Mutating a nanobody at its interface with the flagellar protein FliL

The starting design was a 122-residue nanobody (VHH) modelled against the flagellar protein FliL. All structures were computed rather than measured, as was every judgment of whether a mutation strengthened, weakened or preserved binding.

Target sequence: MRRFALWSTAVLTLWFSTLVQAAEAPDDLLQYIDLKPSFVLNVQSASGKMRYAKIDAAIKVKTRSAAALVEQHMPYVRNIMVMLLSATPGDKLRSVQGREEVRLEALKRIQDFFKKEENRPVADDLLFTAFVVQ

Starting nanobody: QVQLQESGGGLVQAGGSLRLSCAASGNLSSYNVMGWYRQAPGKEREFVASISRGGSTLYADSVKGRFTISRDNAKNTVYLQMNSLKPEDTAVYYCAVIQLLDADIGLYIVYWGQGTQVTVSS

The two are predicted to dock like this:
Amino acid sequence: MRRFALWSTAVLTLWFSTLVQAAEAPDDLLQYIDLKPSFVLNVQSASGKMRYAKIDAAIKVKTRSAAALVEQHMPYVRNIMVMLLSATPGDKLRSVQGREEVRLEALKRIQDFFKKEENRPVADDLLFTAFVVQ
Amino acid sequence: QVQLQESGGGLVQAGGSLRLSCAASGNLSSYNVMGWYRQAPGKEREFVASISRGGSTLYADSVKGRFTISRDNAKNTVYLQMNSLKPEDTAVYYCAVIQLLDADIGLYIVYWGQGTQVTVSS
Repeated sequence: MRRFALWSTAVLTLWFSTLVQAAEAPDDLLQYIDLKPSFVLNVQSASGKMRYAKIDAAIKVKTRSAAALVEQHMPYVRNIMVMLLSATPGDKLRSVQGREEVRLEALKRIQDFFKKEENRPVADDLLFTAFVVQ
Repeated sequence: QVQLQESGGGLVQAGGSLRLSCAASGNLSSYNVMGWYRQAPGKEREFVASISRGGSTLYADSVKGRFTISRDNAKNTVYLQMNSLKPEDTAVYYCAVIQLLDADIGLYIVYWGQGTQVTVSS
């Protein structure tokens, strides 16, 4: 007696989706974001003599996302700088100690702004890359 | 040249309110910021509040929620409403106008008022 063969056709469809993983951007690179253009402003002196300051600054960031946030808020960051520098006595700006105090205060105000707006400090450091007071 | 006239200072008890005004005369640039600074005896002048011509505001942390800055662009006048005043708010309050004169080189000119005394008694 002939046996019946069971025919099973297994169609194996290998659909190979090659996911192209985009290389992660180098978010851990240190960057310096220039606060362009310079800050050129009149400053007061204790003697009443008008002085001019020309200041270049940069913000150190540790990630590309932090760099983007600094650029996005650049007008606000520049306003913080102008408000602080305008209120600082010219004689303080001419001293090494006074510049360091102003630098730390600027960094703090910028970090406080970003803590409120972005829930993190964003700025790792602030540098004065040029600092002239006549 | 810009000249600034402050008014509205005085003596008030803690928890009280004052309203400062500052009128700017002369030509203001199309980009300007008007604001208030204060200086207590023996302390450096500190930022209080600012307002751009477009109405964007910035406050020092010590005054946020208690002080409100506003401006009338037609009168070139800035106002500071000070509520819930504390003895720590005692200072000479200065009006300032900051003008951007040249955006390409970052040239600002700052004008200061004479100051108005605010005294908050405990």

Numbering runs sequentially along each chain, not by an antibody scheme. The nanobody's CDR3 lay along a target strand. G106 and Y108 hydrogen-bonded backbone to backbone with target V40, L107 rested against that valine, and the backbone of V110 bonded to target N42. On a neighbouring target helix, M83 was surrounded by the binder's V33, Y37, F47, S50 and I98. Target V82 met the binder's I98 and Y108, target S86 met V110, and target A87 met Y37 and W112. Binder Y31 hydrogen-bonded to target N79, and binder E44 formed a salt bridge with target K92.

Each trial was made on the best design so far, called the parent, and compared with it.

Trial 1 was T57->V in CDR2, after which predicted binding was about the same. Threonine and valine are similar in size, and both only grazed target Y76, so the hydroxyl probably contributed little. Elsewhere, binder Y31 lost its hydrogen bond to target N79 at no evident cost. The mutation was not kept.

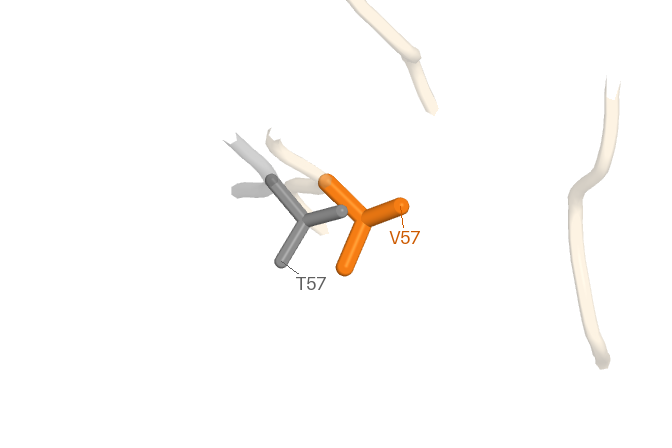
T57->V, with the old side chain gray and the new one orange; target residues, blue in the close-ups, are too distant to be drawn here. Each close-up shows one of several predicted models, with close polar atoms joined by dashes; some don't hold up in repeat predictions, and the text doesn't count them.

Trial 2 was Y108->S in CDR3. The binder bearing it was predicted to engage the target far less tightly than the parent did. Tyrosine had lain against target V82 while its backbone bonded to target V40. Serine has the same backbone groups, yet the variant could not be placed reliably, which suggested that the ring helped hold this segment in position. The parent stayed.

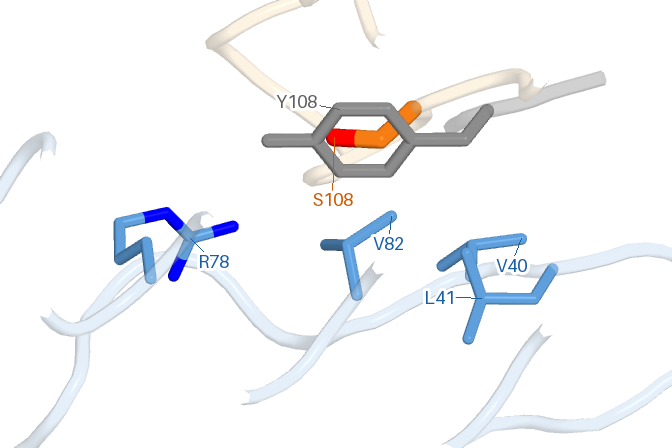
Y108->S beside target V40, L41, R78 and V82.

In trial 3, Y108->I pushed predicted binding sharply downward. No trustworthy pose emerged, so there were no new contacts to inspect. Isoleucine is hydrophobic, but it is shorter than tyrosine and branches close to the backbone. Nonpolar character alone was apparently not enough to replace a broad ring over target V82, and tyrosine was retained.

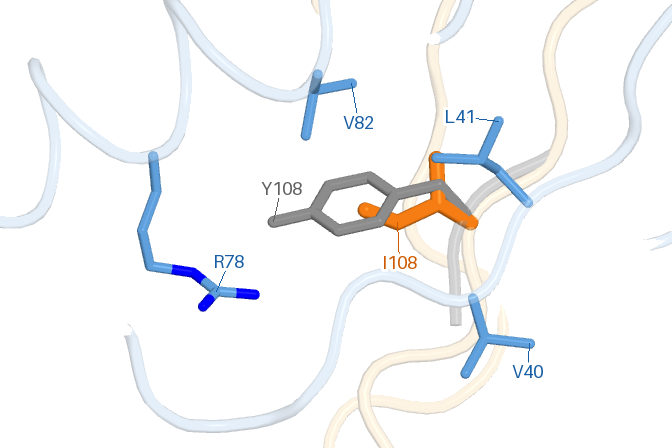
Y108->I laid onto the parent's pose, with target V40, L41, R78 and V82.

Trial 4 combined S50->Y in CDR2 with I98->H in CDR3, and computed binding afterwards was weaker. Position 50 still touched target M83, and position 98 still touched target V82 and M83. Binder Y31 lost its bond to target N79, while a potentially repulsive approach of binder K64 to target K116 also disappeared. Crowding by tyrosine, or polar histidine on a nonpolar patch, could explain the decline, but the trial did not separate them. Both were dropped.

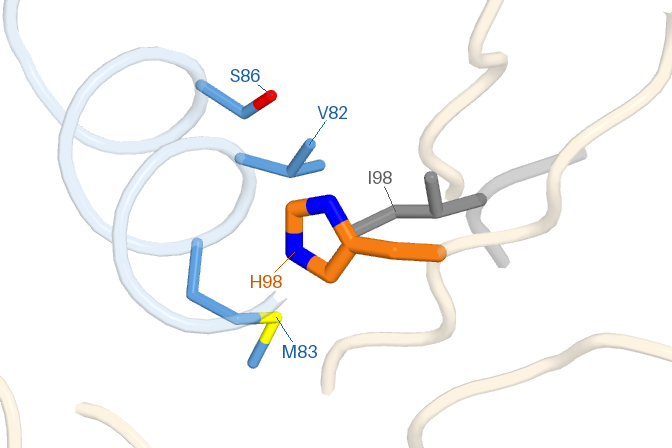
I98->H beside target V82, M83 and S86.

Trial 5 paired I105->T with Y108->M in CDR3. This binder was expected to hold the target much less tightly than the parent, and its placement was uncertain. I105 had only brushed target P37, S38 and V40, whereas Y108 had sat against target V82. Loss of the ring would fit the earlier results at 108, although a contribution from threonine could not be excluded. Neither was kept.

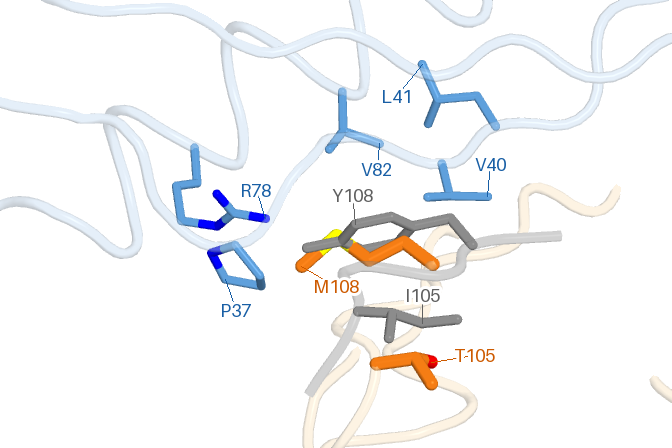
Y108->M and I105->T with target P37, V40, L41, R78 and V82.

In trial 6, I105->L and G106->I together drove modelled binding far down. In the parent, I105 made only light contact, but G106 bonded to the backbone of target V40. The variant had no dependable pose. Glycine fits tight spaces and adopts backbone angles that are difficult for other residues, so its replacement seemed the likelier cause, though this pair could not establish that. The parent was unchanged.

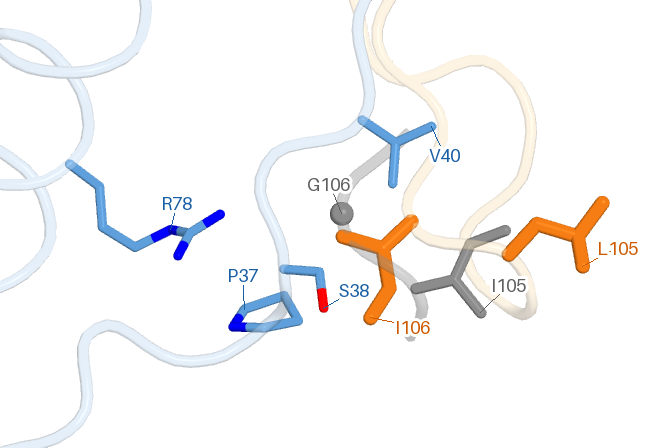
G106->I and I105->L with target P37, S38, V40 and R78.

Trial 7 was V33->I in CDR1, and predicted binding after it was stronger. Valine had leaned on target M83. Isoleucine kept that contact and also reached target N79, about one helical turn away. The extra carbon probably filled a little free space against the helix while preserving the branched, nonpolar character of the position. This design became the parent.

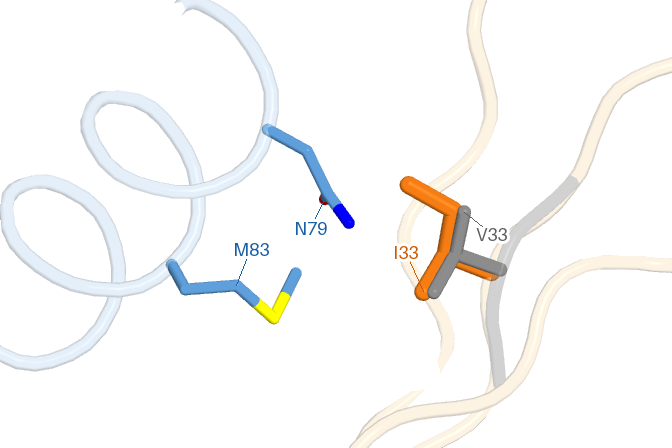
V33->I beside target N79 and M83.

Trial 8 was I98->V in CDR3. The resulting binder was computed to engage the target about as tightly as the parent. Valine still contacted target V82 and M83, so the carbon that had been removed seemed dispensable on this hydrophobic patch. With no gain, I98 stayed.

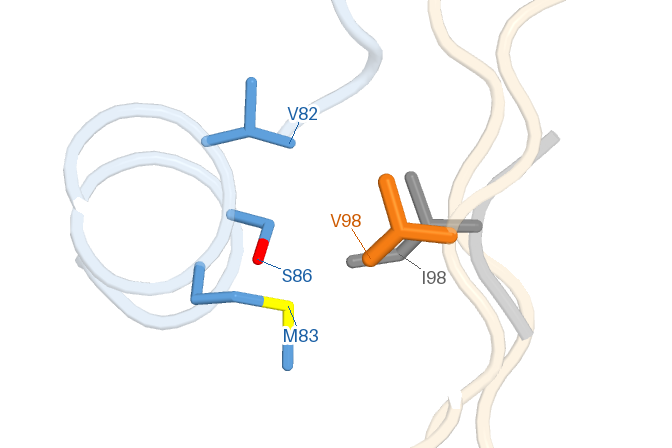
I98->V beside target V82, M83 and S86.

In trial 9, G106->I on its own sent predicted binding steeply downward. Glycine had paired with the backbone of target V40, and the variant again lacked a credible pose. Isoleucine at 106 was therefore damaging without any change at 105, plausibly because its bulk or its restricted backbone kept the loop from lying along the strand. It was discarded.

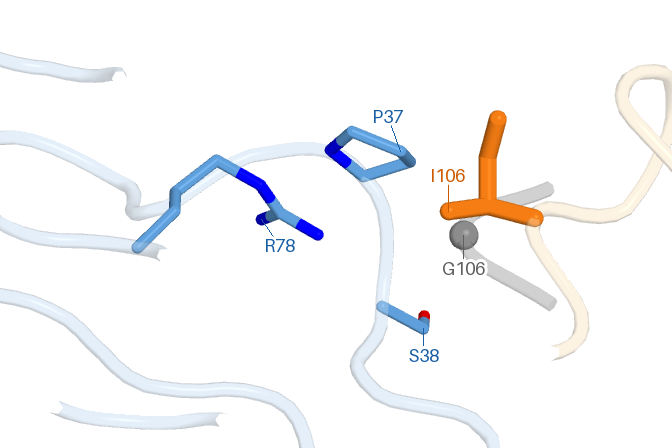
G106->I beside target P37, S38 and R78.

Trial 10 was I109->V in CDR3, after which modelled binding was essentially unchanged. Both side chains only skimmed target N42, so shortening this one apparently gave up little. The neighbouring binder V110 lost its contact with target S86 without a clear penalty. The parent stayed.

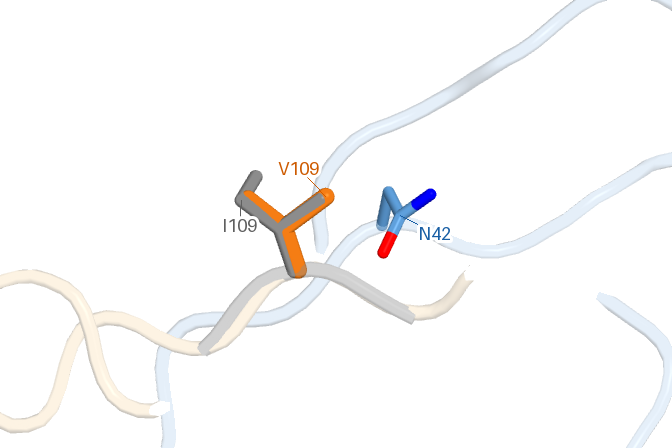
I109->V beside target N42.

Trial 11 was Y108->A. The nanobody carrying it was predicted to bind far more weakly than the parent, and no convincing complex was obtained. Alanine left just a methyl group where the ring had covered target V82. As with serine, a backbone able to bond to target V40 seemed insufficient without a large side chain to support it. The mutation was dropped.

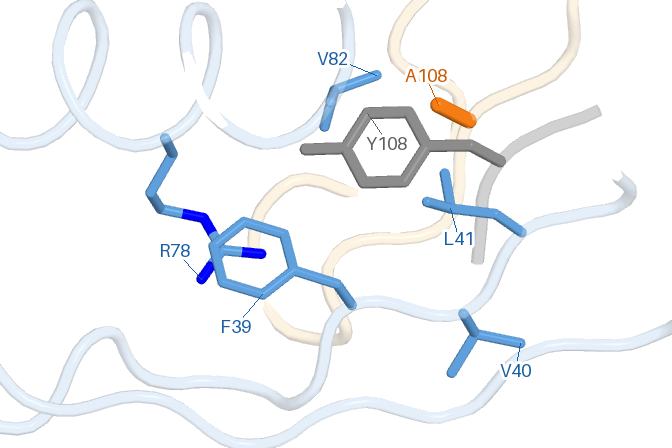
Y108->A with target F39, V40, L41, R78 and V82.

In trial 12, L58->F in CDR2 pushed computed binding downward. Leucine had made only glancing contact with target I80, while phenylalanine settled against target Y76 and M83. These contacts did not explain the decline, and they showed that touching more of the target need not improve a design. L58 was retained.

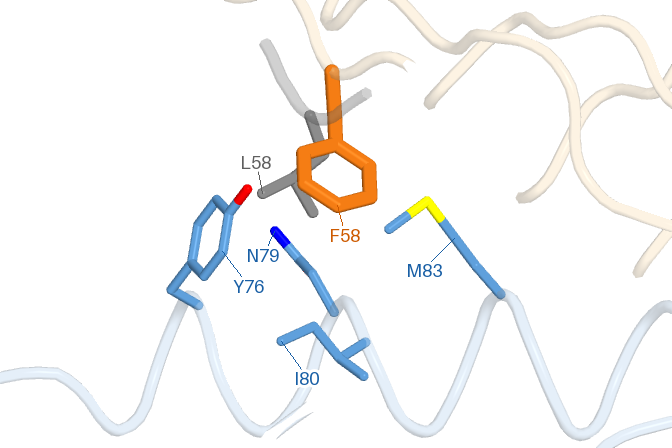
L58->F with target Y76, N79, I80 and M83.

Trial 13 combined G106->T and V110->L in CDR3, and predicted binding afterwards was far weaker. T106 pressed on target P37 in place of glycine's backbone bond to target V40. L110 merely grazed target N42, giving up valine's backbone bond there and its contact with target S86. The pose shifted: binder Y37 moved its hydrogen bond from the backbone of target M83 to that of S86, and binder E44 lost its salt bridge and approached the like-charged target D91. Disrupted strand pairing was a plausible cause, but neither mutation could be blamed alone. Both were discarded.

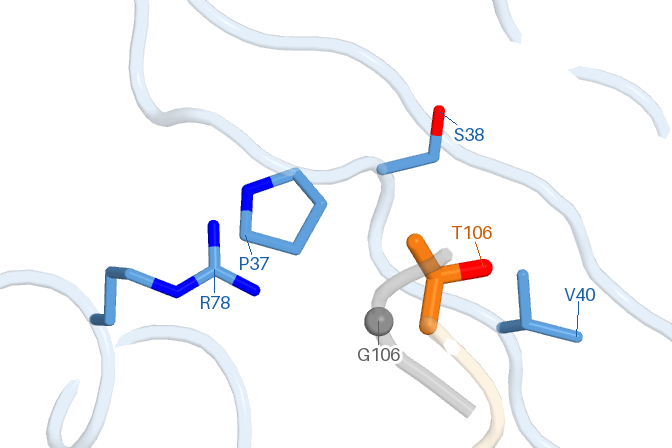
G106->T with target P37, S38, V40 and R78.

Trial 14 was Y108->W. The binder bearing it was predicted to engage the target more tightly than the parent did. Tryptophan preserved the backbone bond to target V40 and the contact with V82, and it also reached target L41. Its larger ring system probably spanned the space between strand and helix better, consistent with the poor results for smaller, nonaromatic residues here. The pose moved as well. Binder Y31 gained contact with target P75 and a backbone bond to N79, and binder I33 reached target V82. Meanwhile, binder Y37 lost its bond to target M83 and its contact with A87, and binder E44 lost its salt bridge. This design, carrying I33 and W108, became the parent.

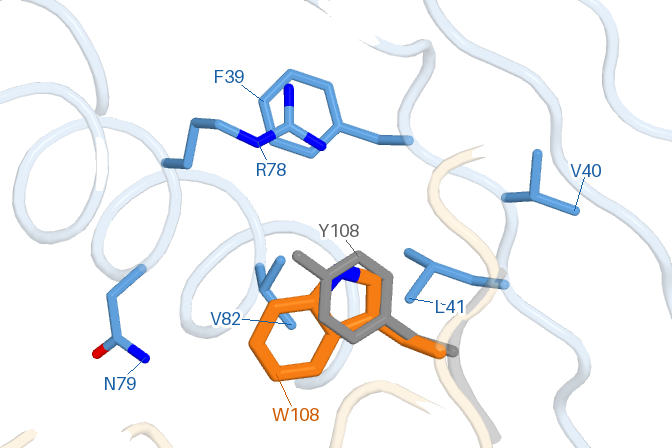
Y108->W with target F39, V40, L41, R78, N79 and V82.

In trial 15, S52->E in CDR2 and I109->W in CDR3 together moved predicted binding upward. In the parent's pose, binder S52 touched target M83, and I109 had no persistent partner. Afterwards E52 only brushed target N79, while W109 lay against target N42 and Y52. The pose shifted again, restoring binder Y37's contacts with target M83 and A87 and binder Y31's original bond to target N79, while the contacts that Y31 and I33 had just gained were lost. The new aromatic contact looked the likelier source of improvement, but the mutations were not tested singly. Both were carried forward.

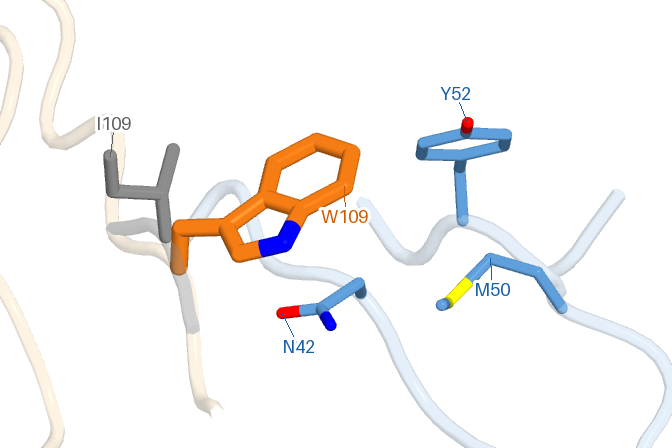
I109->W beside target N42, M50 and Y52.

Trial 16 was W109->K, and computed binding after it was weaker. Lysine scarcely reached target N42 and Y52, where tryptophan had rested, and binder I33 lost contact with target M83. A slender, charged chain presumably could not cover that surface as a flat ring did. This supported a role for W109, without revealing whether binder E52 helped. The parent stayed.

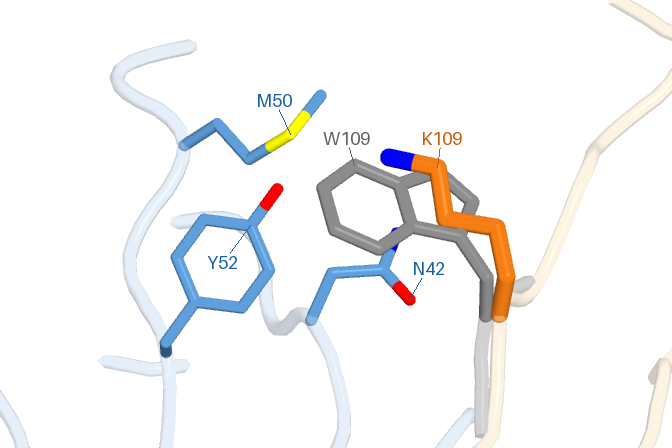
W109->K beside target N42, M50 and Y52.

Trial 17 was Y31->K in CDR1. This binder was expected to hold the target less tightly than the parent. Tyrosine had hydrogen-bonded to target N79, whereas lysine found no lasting contact. Binder E52 picked up a bond to N79, and binder L58 came away from target M83. The replacement bond apparently did not make up for those losses, and Y31 was retained.

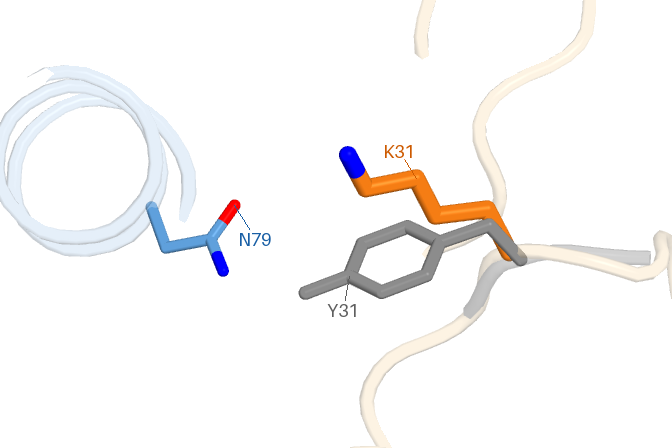
Y31->K beside target N79.

In trial 18, L58->R in CDR2 and V110->T in CDR3 left predicted binding basically where it was. Arginine kept leucine's contact with target M83, and it both lay against and hydrogen-bonded to target Y76. Threonine kept the backbone bond to target N42 and replaced valine's packing against target S86 with a hydrogen bond. The new bonds may only have repaid the cost of taking polar groups out of water, or the mutations may have offset each other. Neither was kept.

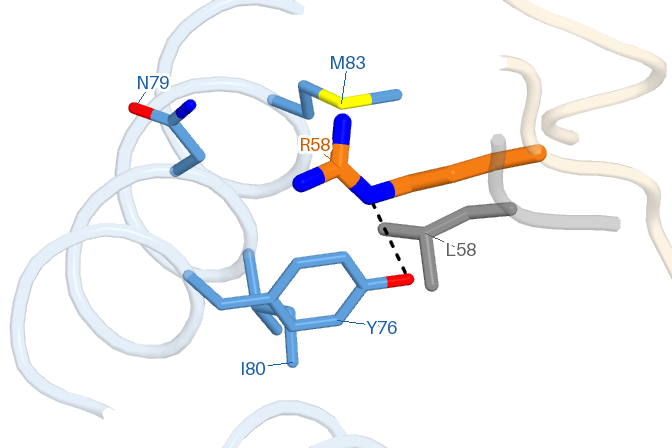
L58->R with target Y76, N79, I80 and M83.

The best design overall came from trial 15. It carried V33->I, S52->E, Y108->W and I109->W, its interface was modelled with confidence, and its predicted binding was far better than that of the starting design.

Final nanobody: QVQLQESGGGLVQAGGSLRLSCAASGNLSSYNIMGWYRQAPGKEREFVASIERGGSTLYADSVKGRFTISRDNAKNTVYLQMNSLKPEDTAVYYCAVIQLLDADIGLWWVYWGQGTQVTVSS

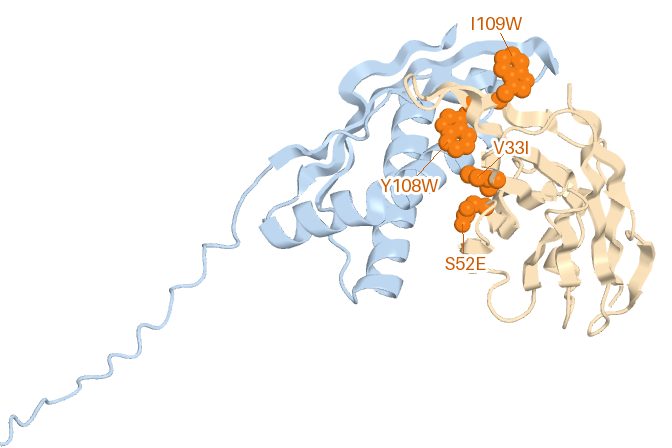
The whole final complex, with the target pale blue, the binder pale orange and the side chains that differ from the start as orange spheres.

Taken together, the predictions favored a binder that paired its CDR3 backbone with the target strand at V40 and N42, through binder positions 106, 108 and 110. They favored glycine at 106 and a large aromatic residue at 108 against target V82, with tryptophan ahead of tyrosine. At 109, tryptophan against target N42 and Y52 was preferred to lysine, although its original gain came jointly with binder E52. On the target helix around N79 and M83, they favored isoleucine over valine at binder position 33 and tyrosine over lysine at 31, while isoleucine and valine served about equally at 98.

The predictions argued most strongly against small or nonaromatic residues at 108 and branched side chains at 106. They also disfavored phenylalanine at 58 and the combination of tyrosine at 50 with histidine at 98. Conservative swaps at lightly touching positions and extra hydrogen bonds from 58 and 110 brought no clear benefit. The designs predicted to improve all added nonpolar or aromatic surface against the target while leaving the backbone pairing intact.